The target was Immunity protein 53 from Hymenobacter, or possibly one domain of it. Its site combined helices with neighbouring strands and a loop, and the binder was a 76-residue miniprotein.

Target sequence: MSIYVCGFVEISSLDEADWQTEYAWQSCLDIGSLGLGLGAESEILFGATKHPLEWVPVAQGRGLPAYLGALTARASTEAVEGGTAWGFTWITYEEIAQIDWQAYPHAEVDGRTYGWGLLFRLMHTLDNASKHQRLVVWLESF

Starting binder: SKKVTVDDFLEAFIEPVFNPDSKEKYKNLYKVAKKFLKQDSEELKELLKTLDKLFPEGTTASKIVKKLMEFVEKNS

Predicted complex (target, then binder):
Amino acid sequence: MSIYVCGFVEISSLDEADWQTEYAWQSCLDIGSLGLGLGAESEILFGATKHPLEWVPVAQGRGLPAYLGALTARASTEAVEGGTAWGFTWITYEEIAQIDWQAYPHAEVDGRTYGWGLLFRLMHTLDNASKHQRLVVWLESF
Amino acid sequence: SKKVTVDDFLEAFIEPVFNPDSKEKYKNLYKVAKKFLKQDSEELKELLKTLDKLFPEGTTASKIVKKLMEFVEKNS
Repeated sequence: MSIYVCGFVEISSLDEADWQTEYAWQSCLDIGSLGLGLGAESEILFGATKHPLEWVPVAQGRGLPAYLGALTARASTEAVEGGTAWGFTWITYEEIAQIDWQAYPHAEVDGRTYGWGLLFRLMHTLDNASKHQRLVVWLESF
Repeated sequence: SKKVTVDDFLEAFIEPVFNPDSKEKYKNLYKVAKKFLKQDSEELKELLKTLDKLFPEGTTASKIVKKLMEFVEKNS
């Protein structure tokens, strides 16, 4: 049985004052397809690890946002109803971009064409084309 | 001359996603893709497979990825 980080990158053209409105967020990337396992990255971002925490996570336990992009809403509803999902949270790209990954010796983010490294490079590129991004996630067992 | 990076490719890729009517943006994407393919065909193929999984089916981005995968197949 393996634990994976599932969820979506969502984008918005609206300012933060309007984030809690219908249609504020659009599902952009399905990260569940990346095979993201537990590791230093999931611990630093969400506190998701099989071991005692070594670091204070940035975005642990925030739950699901009130309004979600359509695909995110469908997938998260299915995950909740399926009973095999936990650890629902979200993090903004602004928060991700402030993380100094070089301070974390086990994180393998830089220079990767796969996993978290590729995801963050793609989000960086999308940031030039979208006003705001967030990563909405949960854990699933398979 | 200079090596095409994953960042260079992603920058070129995103432009027609958000400017789907710009023939110039598509032309630049294929120029960059051709250089990347010559440089490391396996890295480009793996990158495209990952992008194909990330973008939901039916989106502009997904359609562009599928066309790039066809281009790579034809020119490999």

The structures and binding effects described here, however plausible, were computed rather than measured. Each step modified the parent sequence, meaning the best design up to that point.

## Step 1: L10M

L10M was predicted to be highly detrimental to binding. In the binder's first helix, Leu10 had rested against the target's Arg121, Leu122 and Thr125. Methionine kept only Leu122, and binder Leu54 lost target Leu29. A flexible, unbranched chain probably fitted this spot less snugly.

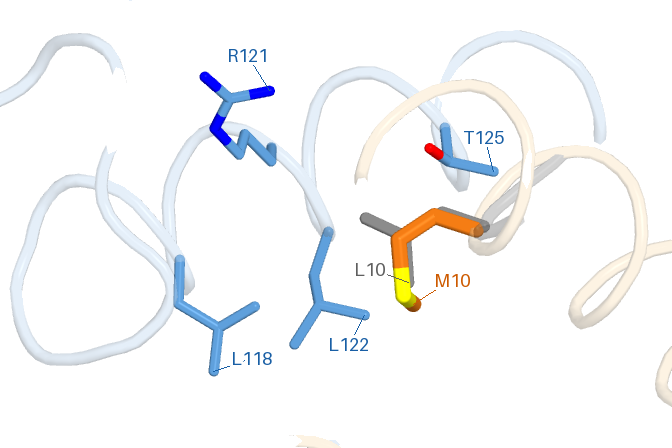
L10M beside target Leu118, Arg121, Leu122 and Thr125, with the old side chain gray, the new one orange and target residues blue. Throughout, dashed lines are the polar contacts of just the one model drawn; only those that persist from model to model count as bonds in the text.

## Step 2: F13L

Predicted binding after F13L was stronger. Neither residue at this first-helix position touched the target consistently, so the contacts did not explain the gain. The variant became the parent sequence.

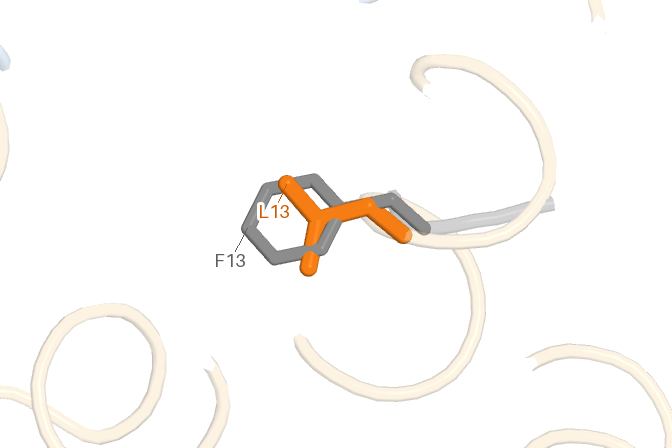
F13L, with no target residue near enough to draw.

## Step 3: F18M and L54Y

Combining F18M and L54Y gave a large predicted loss relative to the parent sequence. In the first helix, Met18 kept target Ala129 but exchanged Leu126 for Ile11. In the third, Tyr54 retained Leu54's contact with target Leu34 and backbone hydrogen bond to Asp30. It lost Leu29, reached Leu118, Leu119 and Leu122, and hydrogen-bonded to Gly115's backbone. Neither change could be blamed individually.

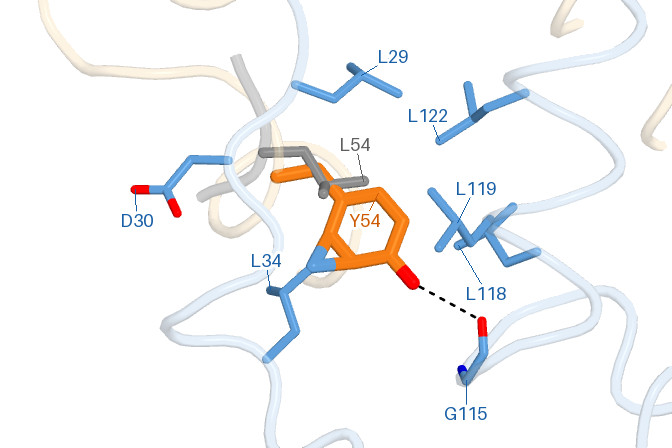
L54Y among target Leu29, Asp30, Leu34, Gly115, Leu118, Leu119 and Leu122.

## Step 4: L54K

Following L54K, the target was expected to be bound far less well than by the parent sequence. Leu54 had nestled against target Leu29 and Leu34, whereas the lysine variant could not be placed reliably. Burying a charge among leucines was probably costly.

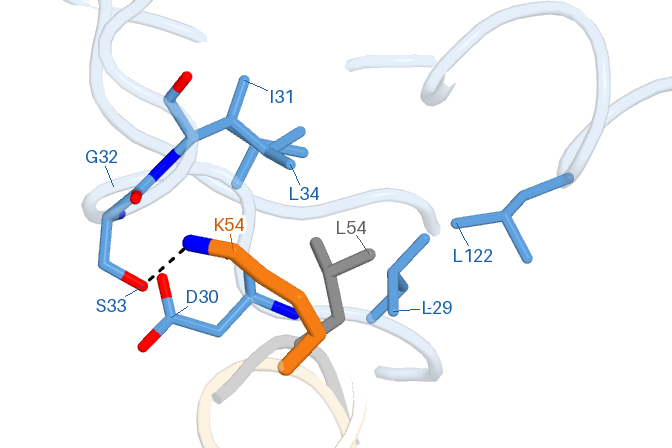
L54K near target Leu29, Asp30, Leu34 and Leu122.

## Step 5: L10R and F55L

Together, L10R and F55L were severely detrimental in the prediction. Binder Leu10 had touched target Arg121 and Leu122, while Phe55, in the loop after the third helix, had covered Leu29 and Leu122. No dependable bound arrangement emerged. Either a charge beside Arg121 or the missing aromatic ring could have been responsible.

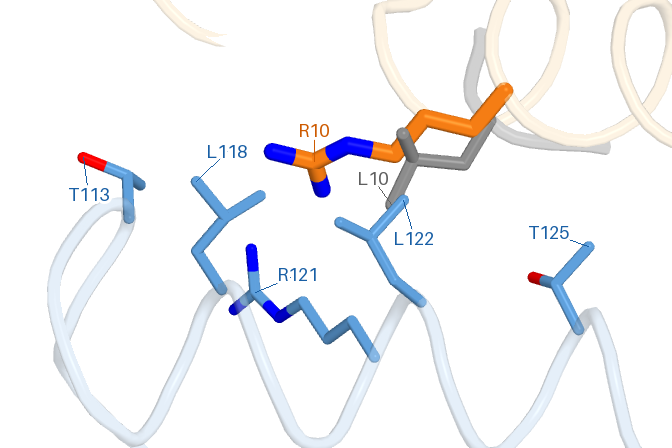
L10R near target Leu118, Arg121, Leu122 and Thr125.

## Step 6: L10W

Modelled binding after L10W was much weaker. Tryptophan kept target Leu122 and hydrogen-bonded to its backbone and to Thr125, but lost Arg121. Binder Ile14, Thr50 and Leu54 also lost target Leu122, Leu118 and Leu29, respectively. The bulky ring may have pushed the surfaces apart. Taken with methionine, this suggested that leucine's shape mattered beyond its hydrophobicity.

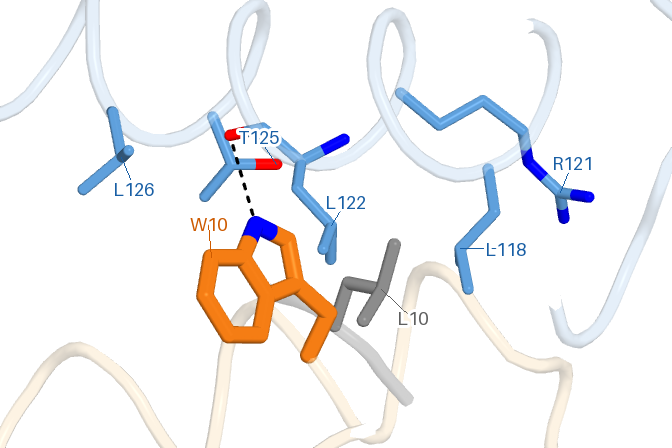
L10W beside target Arg121, Leu122, Thr125 and Leu126.

## Step 7: L47E

The L47E variant showed a steep loss in predicted binding. In the third helix, Leu47 had leaned on target Leu118, but glutamate only grazed it and Thr113. Binder Val6, Leu10 and Ile14 lost contacts too. A carboxylate likely suited this nonpolar surface poorly, loosening the first helix as well.

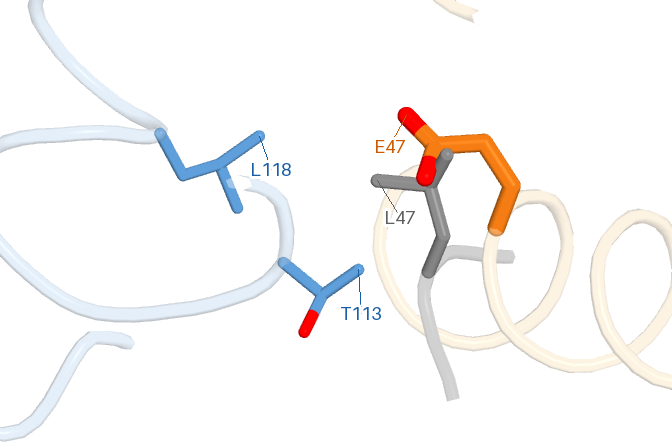
L47E beside target Thr113 and Leu118.

## Step 8: V6L and I14R

With V6L and I14R, the binder was expected to hold the target less well. In the first helix, Leu6 added target Leu118 and Arg121 to valine's contact with Thr113. Arg14 kept Thr125 but gave up isoleucine's contacts with Leu122 and Leu126. Lost hydrophobic cover was a plausible cause, although the changes were not tested separately.

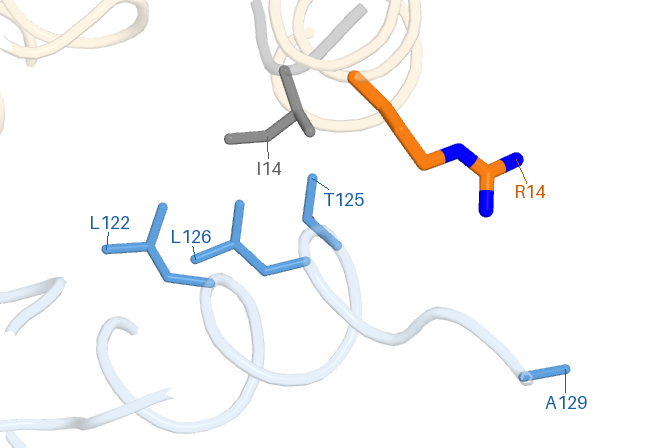
I14R near target Leu122, Thr125, Leu126 and Ala129.

## Step 9: D40E and K74E

The pair D40E and K74E was predicted to benefit binding. Neither position, in a loop and the fourth helix respectively, contacted the target steadily before or after, and binder Leu54 even lost target Leu29. The contacts left the gain unexplained. Both changes entered the parent sequence.

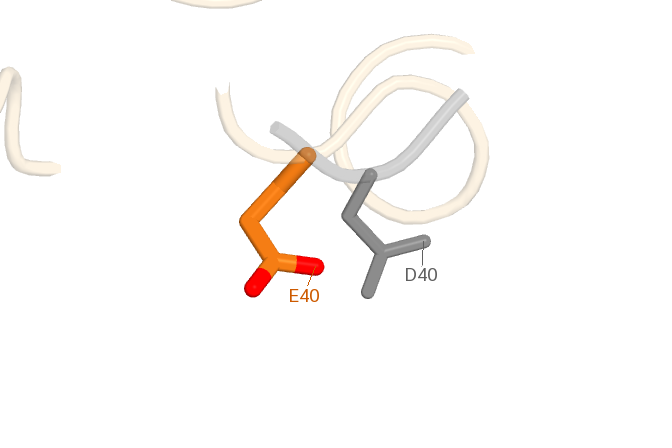
D40E, with no target residue within drawing range.

## Step 10: L54F

Computed binding after L54F was far weaker. Phenylalanine preserved leucine's contact with target Leu34 and backbone hydrogen bond to Asp30, and added Leu29, Leu118 and Leu119. As with tyrosine, touching more residues brought no predicted gain. The contacts offered no clear reason, though the ring may have been too large.

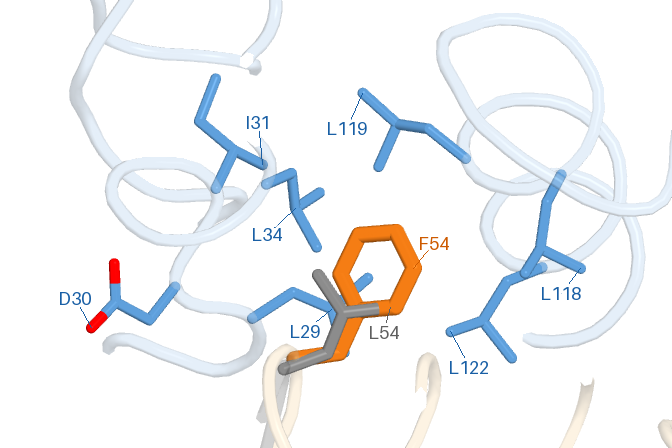
L54F among target Leu29, Asp30, Leu34, Leu118 and Leu119.

## Step 11: L54E

For L54E, the prediction was a heavy loss against the parent sequence. Where leucine had met target Leu34 and Asp30, glutamate yielded no trustworthy complex. Since lysine had fared similarly, the likely problem was burying a charge of either sign.

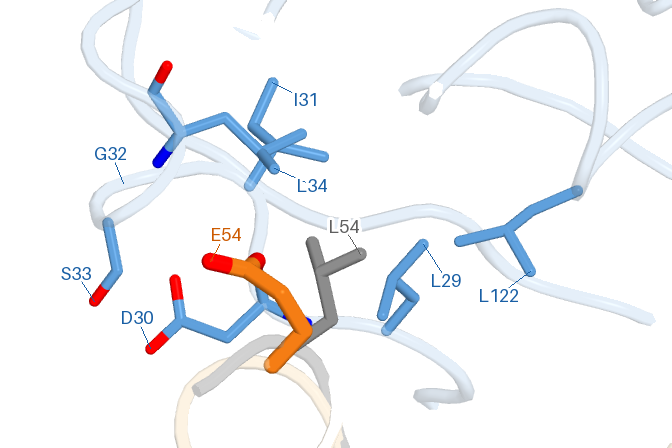
L54E near target Leu29, Asp30, Leu34 and Leu122.

## Step 12: E46D

Following E46D, the target was predicted to be bound less well. In the third helix, Glu46 had reached target Thr113, but aspartate made no lasting contact, and binder Lys53 lost its backbone hydrogen bond with target Ser33. With charge unchanged, the shorter reach was the likely cause.

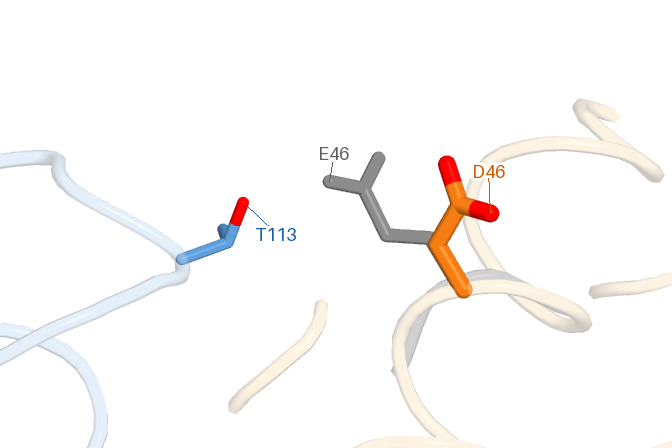
E46D near target Thr113.

## Step 13: L47Y and L54Y

Pairing L47Y with L54Y was strongly detrimental to modelled binding. Binder Leu47 had touched target Thr113 and Leu118, and Leu54 had engaged Asp30 and Leu34. With both tyrosines, the binder's placement became uncertain. Crowding was plausible, but neither ring's contribution was isolated.

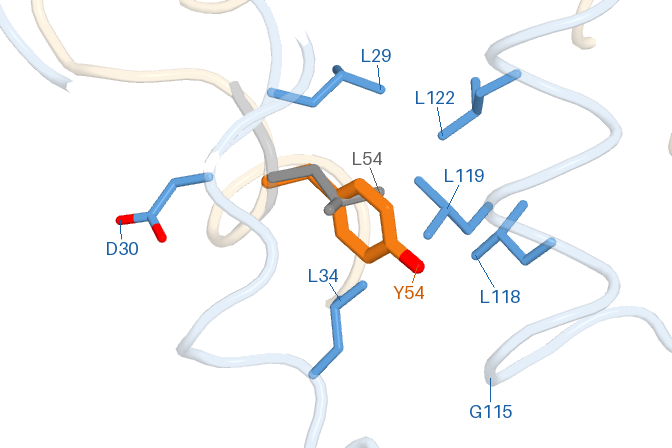
L54Y near target Leu29, Asp30, Leu34, Leu118 and Leu122.

## Step 14: T50V and F55K

Predicted binding after T50V and F55K was much weaker. In the third helix, Val50 kept target Leu118 but, lacking threonine's hydroxyl, lost the hydrogen bond to Thr113's backbone. Lys55 still touched target Leu29 and hydrogen-bonded to Cys28's backbone. The lost hydroxyl, the lost ring or both may have mattered.

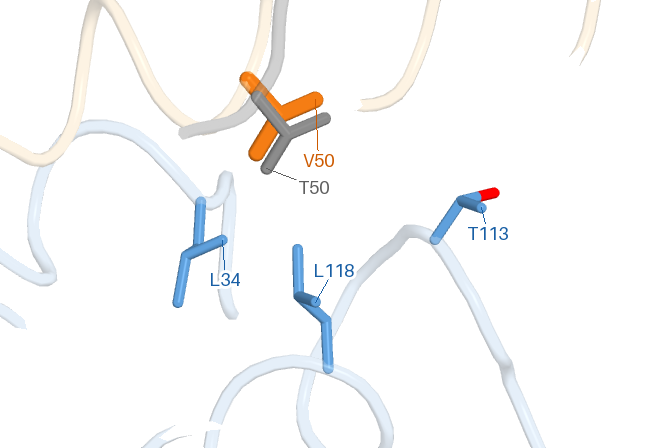
T50V beside target Leu34, Thr113 and Leu118.

## Step 15: F55R

F55R alone produced a large computed loss relative to the parent sequence. Phenylalanine had lain against target Leu29, while arginine found no steady partner. This patch probably preferred a nonpolar ring, consistent with the paired variants carrying leucine or lysine here.

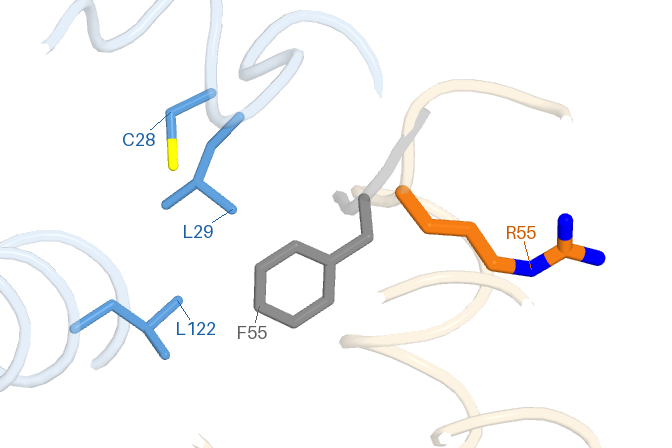
F55R near target Cys28, Leu29 and Leu122.

## Step 16: E43V

With E43V, the binder was expected to hold the target better than the parent sequence did. In the third helix, Glu43 had touched target Thr113 and formed a salt bridge with Arg112. Valine lay against Arg112 instead, and binder Glu40 took over the salt bridge. The exchange seemingly added nonpolar contact while preserving charge pairing, and the change was kept.

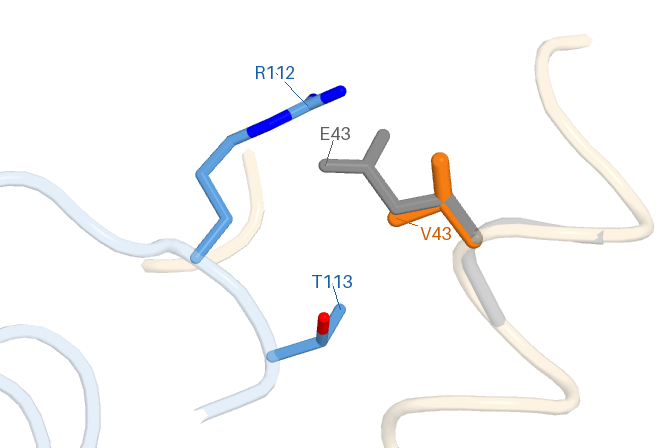
E43V beside target Arg112 and Thr113.

## What the predictions favored

The best design carried F13L, D40E, E43V and K74E. Its predicted binding was far better than the starting binder's, with a confidently modelled interface.

Final binder: SKKVTVDDFLEALIEPVFNPDSKEKYKNLYKVAKKFLKQESEVLKELLKTLDKLFPEGTTASKIVKKLMEFVEENS

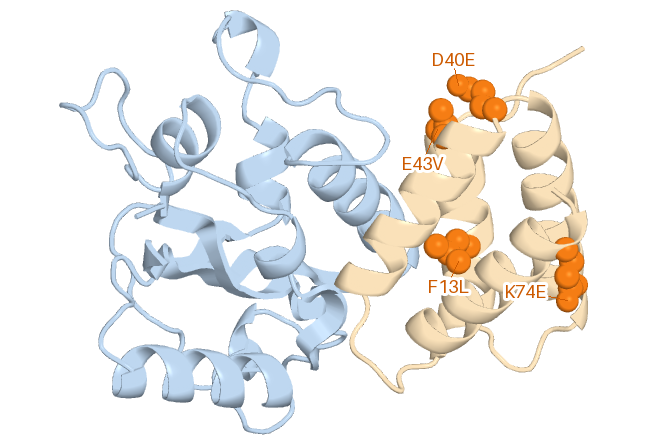
The final complex, with the target pale blue, the binder pale orange and side chains differing from the start as orange spheres.

The predictions favored a closely fitted hydrophobic centre. Binder Leu10 lay against target Arg121, Leu122 and Thr125, Leu47 against Leu118, Leu54 against Leu34, and Phe55 against Leu29. Ile14 and Phe18 covered target Leu126, although neither was changed alone.

Around that centre, the favored design used polar side chains with suitable reach. Binder Asp7 paired with target Arg121, Glu40 paired with Arg112 beside a nonpolar Val43, and Glu46 and Thr50 hydrogen-bonded to Thr113. Backbone hydrogen bonds linked binder Lys53 and Leu54 to target Ser33 and Asp30.

The predictions argued against charges at binder positions 47, 54 and 55, methionine at 10, aromatic rings at 10 or 54, and a shorter acid at 46, even when a replacement brought new contacts.